# Design review: a nanobody against a GreA/GreB C-terminal domain

The target is the transcription elongation factor GreA/GreB C-terminal domain-containing protein from unclassified Chloroflexota.

Target sequence: MRINTARAELGSRVILRDLSSNEELQCTLVSPNEVDPVKGKISVVSPIGKALLDRSSGEVVEVVVPVGTMRYRIEAIEH

Starting nanobody, numbered sequentially along the chain: EVQLVESGGGLVQAGGSLRLSCVASGITISNSRLAWYRQPPGNERDWVATINGGSTNYADSVKGRFTVSRDNAKNTLYLQMNSLEPEDTATYYCWDKDAFIWGQGTLVTVSS

A model of the two together, with the target as the first chain:
Amino acid sequence: MRINTARAELGSRVILRDLSSNEELQCTLVSPNEVDPVKGKISVVSPIGKALLDRSSGEVVEVVVPVGTMRYRIEAIEH
Amino acid sequence: EVQLVESGGGLVQAGGSLRLSCVASGITISNSRLAWYRQPPGNERDWVATINGGSTNYADSVKGRFTVSRDNAKNTLYLQMNSLEPEDTATYYCWDKDAFIWGQGTLVTVSS
């Protein structure tokens, strides 16, 4: 059984759904010195990283970006 | 460092045309899902167009007037805007959806 009840943390791969477009996205939470946007490695101290940290599957997070507020639902957390 | 920089905005008369550019640095955008959004003054943001590989999609309000394209050699996303109307006035943003990177915007003002 792969139902993940864990919280997003450093090293987590997080599957997201963009609630405005219904598109699936993914990222891996890393420390700032390990950032690699091409591979989806996003800093835990970035706006999206901070919003995801310590959250669980099913939660909706809001991220403020230049174009406004983005809303994502956490679909899965993998370790 | 990775960034997206929009340019090409300005003041244009209704019925005119304008081409926006979004130059990527520090990241290759050839395989990314890319989009244009706009923020009209005092209103909610609007999705404008998306390009994913060879597929393009447009908001109904811009279909037939706007064209999104990508020049992989220049690592640049374009938005060609024709038959502009005052309601197209907004700050336009490019967005690399897979990398979670947004540009800072370029202002387009369409006067009557």

All structures and outcomes here are computed predictions, judged at the binding interface, and none has been measured.

## The CDR loops and the target's hydrophobic patch

Trial 1 makes S32D+G54D in the starting design, the first baseline, and predicted affinity falls. Neither binder position, in CDR1 and CDR2 respectively, has a steady contact with the target beforehand. With two added negative charges, the nanobody cannot be placed reliably, and the contacts do not explain why.

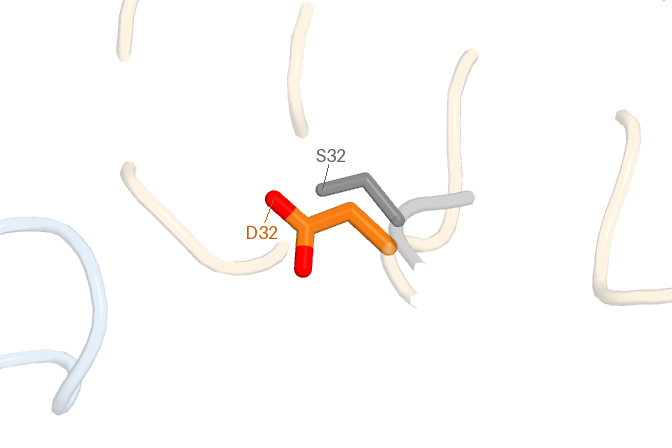
S32D is shown with no target residue near enough to draw; in all close-ups the old side chain is gray, the new one orange and target residues blue. Each close-up shows one of several predicted models, with close polar atoms joined by dashes; a bond that most other predictions lack is treated as absent in the text.

Trial 2, R33Q+F100Q, is expected to be a weaker binder. In the baseline, R33 of CDR1 hydrogen-bonds to the backbone of target E24, and F100 of CDR3 rests in a hydrophobic patch formed by target L16, L25, I42, I48 and Y72. The variant has no dependable binding mode. Polar glutamine is probably a poor match for that patch, though losing the arginine may also matter.

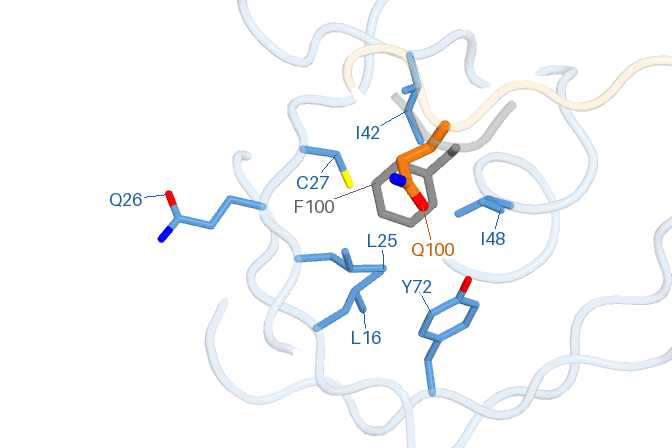
F100Q is shown with target L16, L25, Q26, C27, I42, I48 and Y72.

With I27Y+F100V in trial 3, predicted affinity again drops. Binder I27, in CDR1, originally lies against the target's loop residues P37 and V38, and the new complex is too uncertain to read. Valine keeps position 100 hydrophobic but may be too short to span the patch. The bulky tyrosine at 27 could also be responsible.

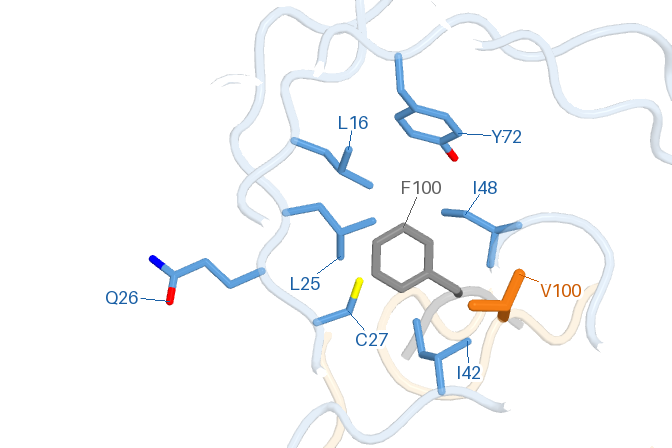
F100V is shown among target L16, L25, Q26, C27, I42, I48 and Y72.

## The target strand around E23 and L25, and nearby CDR3 contacts

Trial 4 introduces W95F, which is expected to be a much stronger binder and becomes the baseline. At this CDR3 position, tryptophan leans on target M70, whereas phenylalanine meets target L25. Elsewhere, binder T50 gains a hydrogen bond to target E23, and binder I27 loses contact with target P37. The smaller ring may let the nanobody settle more closely against the strand carrying E23 and L25. As the only substitution, it accounts for the gain.

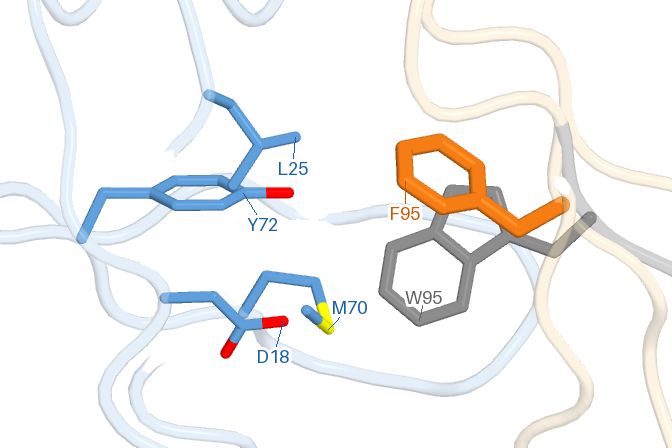
W95F is shown with target D18, L25, M70 and Y72.

Trial 5 changes CDR2 with T50H+N57R, and predicted affinity falls sharply. Binder T50 and N57 both hydrogen-bond to target E23 in the baseline. Histidine keeps that bond and the close contact, while arginine bonds to the backbone of target S21 instead. The acid thus loses a partner and gains a bulkier neighbor, although these modest shifts do not clearly explain so large a loss.

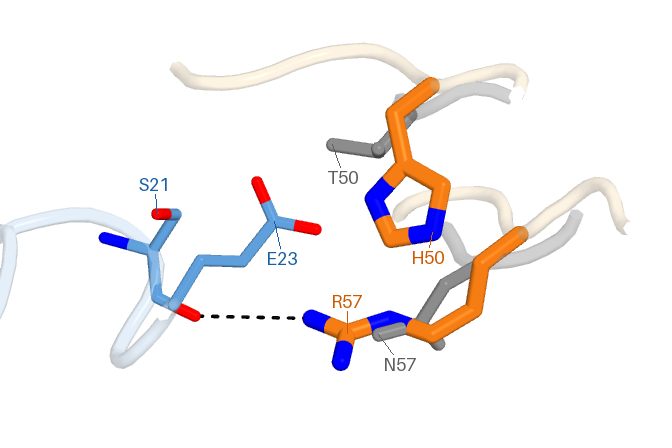
T50H+N57R is shown beside target S21 and E23.

In trial 6, D98E gives what is expected to be a weaker binder. This CDR3 aspartate only grazes target P37 and G40. Glutamate, one carbon longer, also brushes target Q26 and I42 but forms no firm interaction. It may bring its charge nearer to nonpolar surface with nothing to compensate.

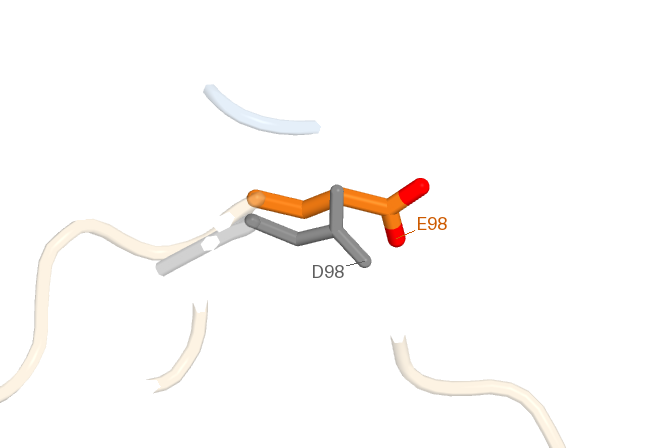
D98E is shown with no target residue close enough to draw.

Predicted affinity drops steeply in trial 7, with I27V+K97H. Binder K97, in CDR3, forms a salt bridge with target E23 and lays its chain against L25, while binder I27 makes only glancing contact with target V38. No trustworthy arrangement emerges for the variant. Histidine is shorter than lysine and mostly uncharged, so a lost salt bridge is the likelier cause, though the pair does not isolate it.

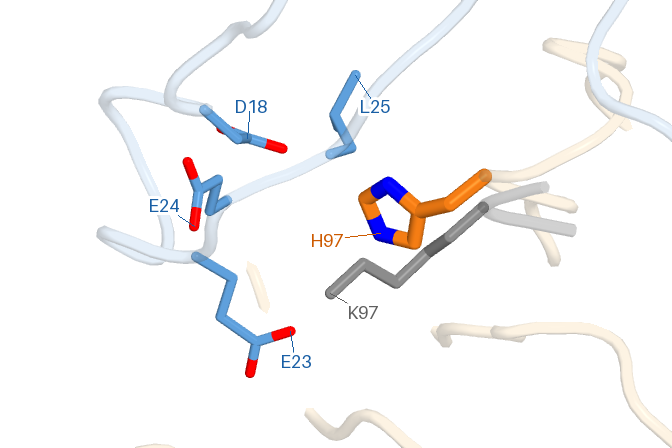
K97H is shown with target D18, E23, E24 and L25.

Trial 8, A99V+F100I, is expected to be a far weaker binder. In the baseline, binder A99 sits against target P37, and F100 covers target L16, L25, C27, I42 and I48. The variant's position on the target is unresolved. Two adjacent β-branched residues could distort CDR3, and isoleucine lacks the flat face of a ring, so hydrophobicity alone appears insufficient here.

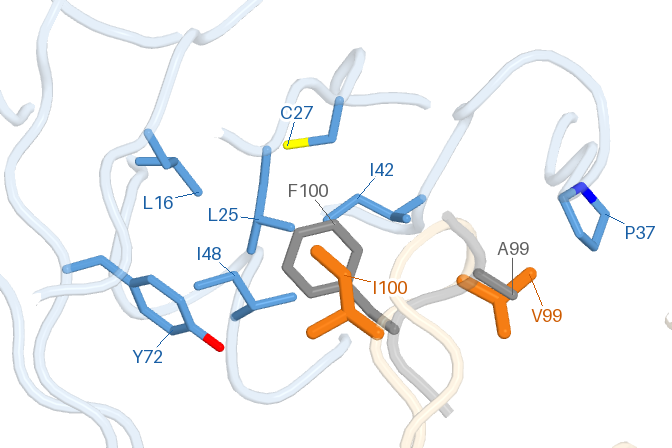
A99V+F100I is shown with target L16, L25, C27, P37, I42, I48 and Y72.

Trial 9 makes T50Y alone, and predicted affinity falls a long way. The binder's threonine nestles against target E23 and hydrogen-bonds to it; with tyrosine, no reliable complex is predicted. Both residues carry a hydroxyl, but tyrosine holds it at the far end of a large ring, probably overshooting the acid.

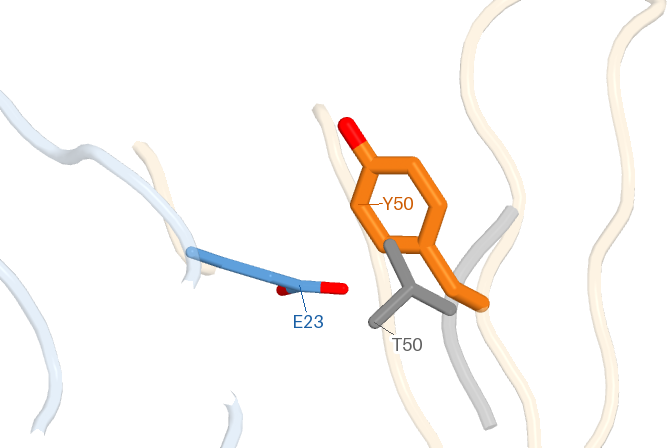
T50Y is shown next to target E23.

For trial 10, R33F+F95I, the expectation is a much weaker binder. Binder position 33 trades its hydrogen bond to the target's E24 backbone for nonpolar contact with E23 and L25. Isoleucine at 95 leaves target L25 and only skims V67. Binder K97 gains a salt bridge and close contact with target D18, plus a hydrogen bond to S21. These new contacts apparently cannot make up for the lost backbone bond, the lost ring at 95, or both.

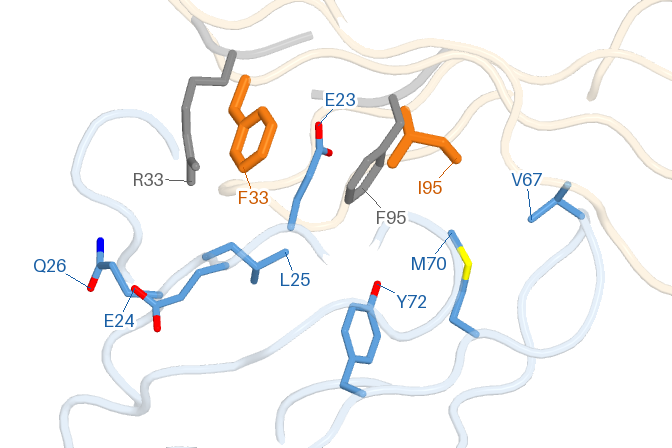
R33F+F95I is shown with target E23, E24, L25, Q26, V67, M70 and Y72.

Trial 11 combines T50Y+K97I, and predicted affinity is greatly reduced. Both original binder residues engage target E23, one by a hydrogen bond and the other by a salt bridge, which isoleucine cannot form. The variant has no well-defined placement. Since T50Y causes a large loss by itself, this says little about K97I.

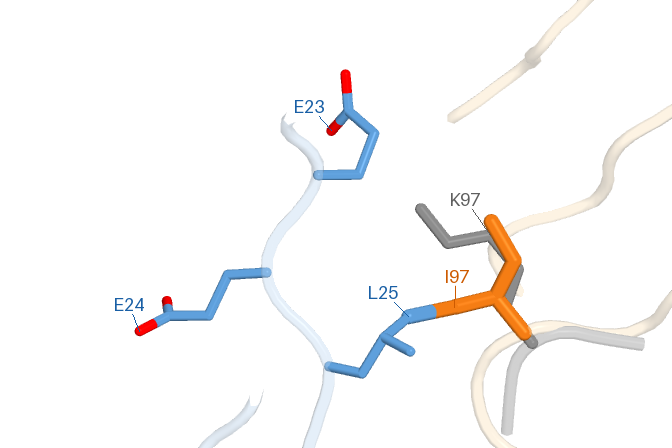
K97I is shown with target E23, E24 and L25.

## CDR3 beside the target's P37 loop

In trial 12, the single substitution A99D is expected to make a far weaker binder. Alanine's methyl group rests on target P37, and with aspartate the binding mode becomes uncertain. A carboxylate pressed against a proline ring would give up water without gaining a polar partner, which suggests that this spot suits a small, nonpolar side chain.

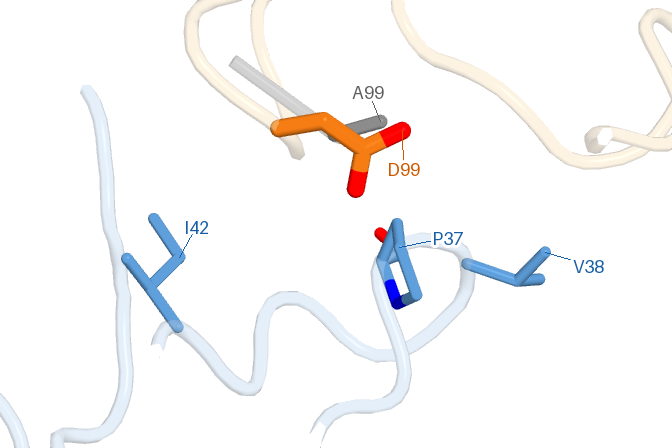
A99D is shown with target P37, V38 and I42.

Trial 13 makes D98K+F100W, and predicted affinity rises sharply, so both substitutions enter the baseline. Where binder D98 scarcely reaches the target, lysine hydrogen-bonds to the backbone of target V38 and lies along K39. Tryptophan retains phenylalanine's contacts with target L16, L25, C27, I42 and I48, adds Y72, and hydrogen-bonds to the backbone of Q26. Binder framework residue Y37 also gains contact with target V67.

The indole plausibly suits this site because it offers both a broad nonpolar face and an NH donor for the neighboring strand's backbone. Both new residues add interactions, however, so neither can take sole credit.

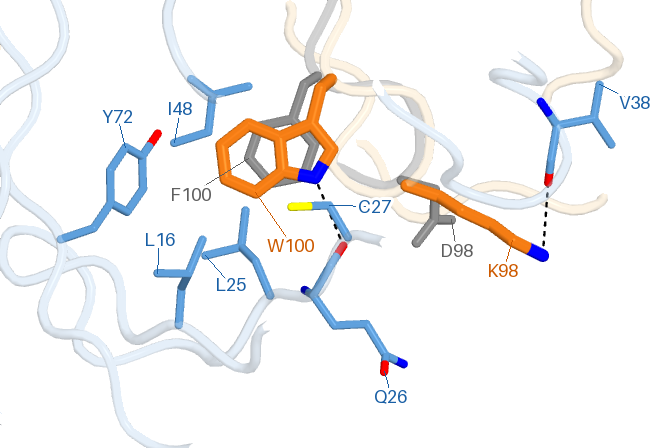
D98K+F100W is shown with target L16, L25, Q26, C27, V38, I48 and Y72.

## CDR2 opposite target E23

Trial 14, T50S+N52D, is expected to be a stronger binder and is carried forward as the baseline. Serine keeps the hydrogen bond to target E23 without threonine's additional packing. Binder N52 has no steady contact, and its replacement puts a negative charge near that same glutamate, normally an unfavorable arrangement. Binder N57 also loses its bond to E23, and binder V2 loses contact with target P37. The contacts do not explain this gain, and neither substitution is tested alone.

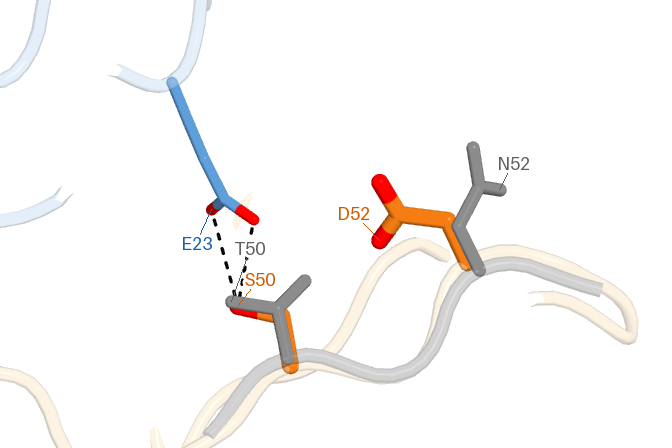
T50S+N52D is shown beside target E23.

With S50Y in trial 15, predicted affinity falls steeply. The binder's tyrosine lies against target E23 but does not reproduce serine's hydrogen bond. Binder R33 gains a salt bridge to E23, K97 moves into close contact with it, and V2 returns to target P37, yet these additions do not offset the loss. Tyrosine has now lowered predicted affinity on its own in two backgrounds, consistent with a need for a short hydrogen-bond donor.

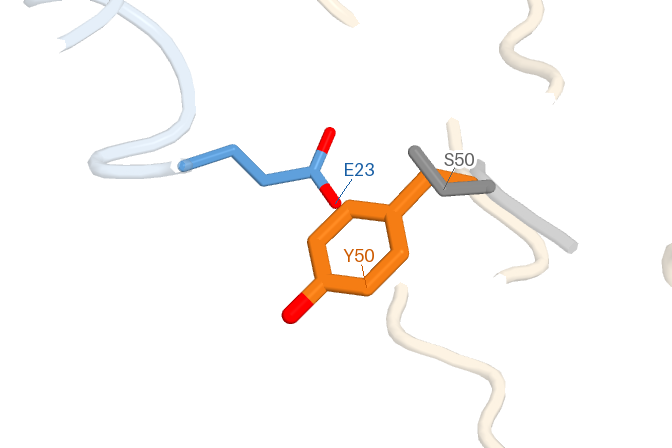
S50Y is shown next to target E23.

## CDR3 and CDR1 at the P37 loop and hydrophobic patch

Trial 16 makes A99P+I101S in CDR3 and is expected to give a much weaker binder. Binder A99 touches target P37 in the baseline, while I101 has no consistent target contact. The variant cannot be positioned with confidence. Proline restricts the backbone and removes its NH immediately before W100, which could misalign that ring, but serine might also disturb the loop.

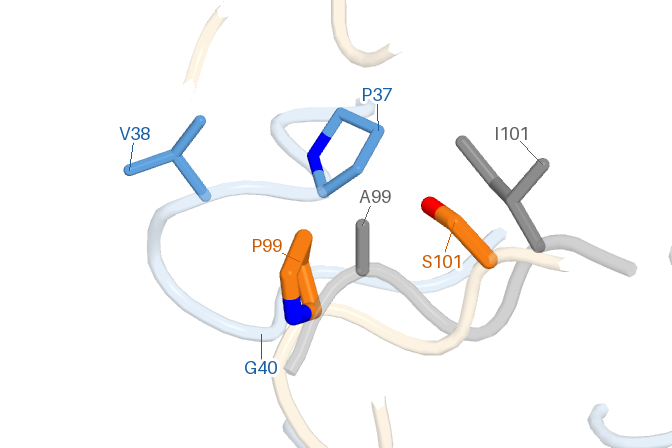
A99P+I101S is shown with target P37, V38 and G40.

In trial 17, A99V+W100F lowers predicted affinity by a wide margin. Valine still touches target P37. Phenylalanine keeps target L16, L25, C27, I48 and Y72, but loses contact with Q26 and I42, along with the hydrogen bond to the Q26 backbone. This supports a role for tryptophan's size and NH, although valine's extra bulk may contribute to the loss.

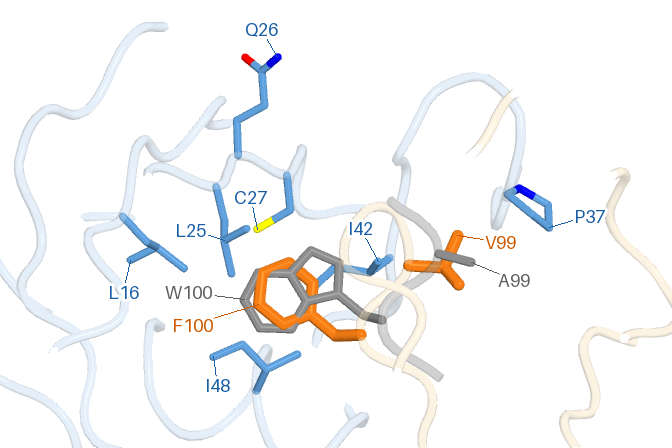
A99V+W100F is shown with target L16, L25, Q26, C27, P37, I42 and I48.

Trial 18, I27K+I101P, is expected to be a far weaker binder. In the baseline, binder I27 makes a nonpolar contact with target V38, and I101 has no steady partner. The prediction settles on no clear complex. Lysine would put a charge beside the valine, and proline could bend CDR3 between W100 and W102; either might be the cause.

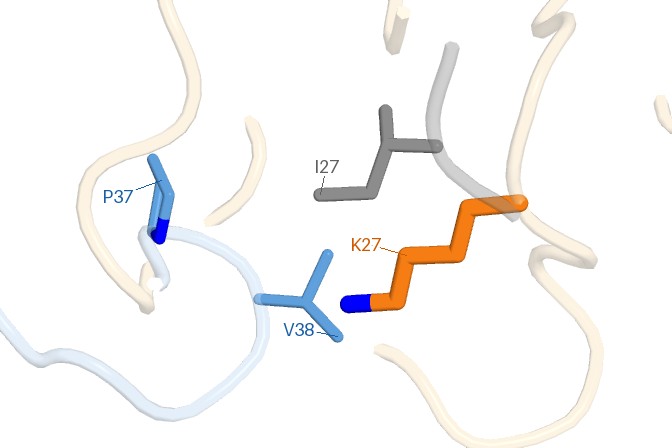
I27K is shown with target P37 and V38.

Trial 19 makes A99R+W100K, and predicted affinity drops heavily. Long, positively charged chains replace the binder's methyl group at target P37 and its indole in the hydrophobic patch. The resulting structure is too uncertain to assign contacts. Both surfaces are largely nonpolar, so the cost of burying charge is a reasonable explanation.

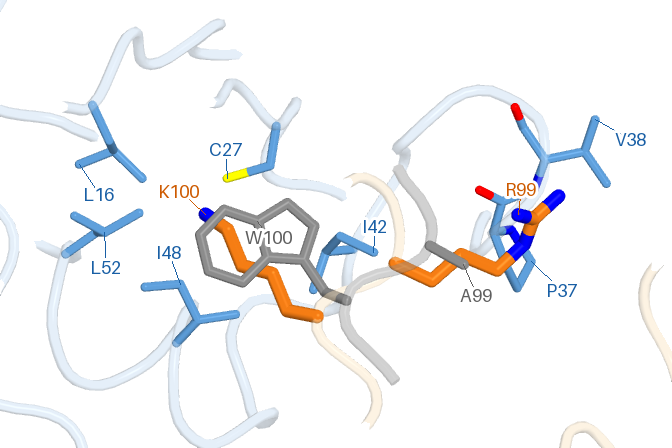
A99R+W100K is overlaid on the baseline's pose, with target L16, C27, P37, V38, I42, I48 and L52.

## The complete interface

The best design is the one from trial 14, carrying T50S+N52D+W95F+D98K+F100W. It is expected to be a much stronger binder than the starting nanobody, and its interface is predicted with confidence.

Final sequence: EVQLVESGGGLVQAGGSLRLSCVASGITISNSRLAWYRQPPGNERDWVASIDGGSTNYADSVKGRFTVSRDNAKNTLYLQMNSLEPEDTATYYCFDKKAWIWGQGTLVTVSS

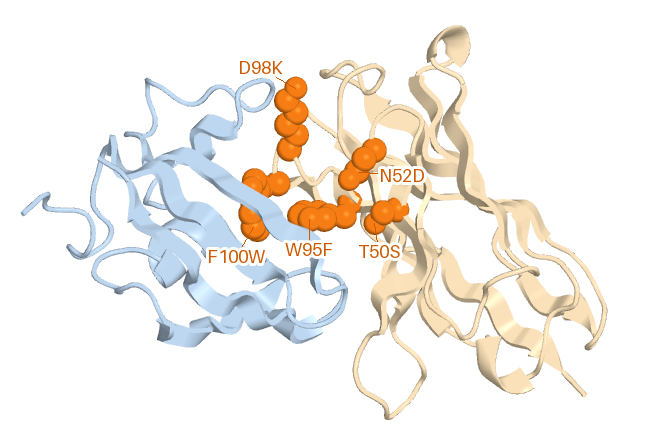
The final complex is shown with the target in pale blue, the binder in pale orange and the side chains that differ from the start as orange spheres.

## What the predictions favor

At the target's hydrophobic patch of L16, L25, C27, I42, I48 and Y72, the predictions favor a large aromatic residue at binder position 100, preferably tryptophan, which also bonds to the Q26 backbone. Every variant with an aliphatic, polar or charged residue there loses predicted affinity, though each carries a second substitution. At binder position 95, beside target L25, phenylalanine is favored over tryptophan, the clearest gain from a single substitution.

Around target E23, the favored arrangement is serine or threonine at binder position 50 and a salt bridge from K97, with R33 bonding to the target's E24 backbone. At the target's P37 and V38, the predictions favor keeping the binder's small A99 and nonpolar I27. Binder K98 and D52 arrive in successful pairs, but their individual value is unknown: K98 is not among the final model's firm contacts, and D52 sits near a like charge.

The binder's framework supplies the remaining contacts. Y37, R45, Y93 and W102 together cover target V65, P66, V67, T69 and M70, with hydrogen bonds to D18 and the backbones of P66 and T69, while W47 rests against target S20 and S21. No trial varies these residues, so keeping their mostly aromatic side chains rests on the modelled structure alone.

The predictions argue most directly against tyrosine at binder position 50, glutamate at 98 and aspartate at 99. Paired substitutions also suggest avoiding larger side chains at 99, proline on either side of W100, and loss of the positive charge at 33 or 97.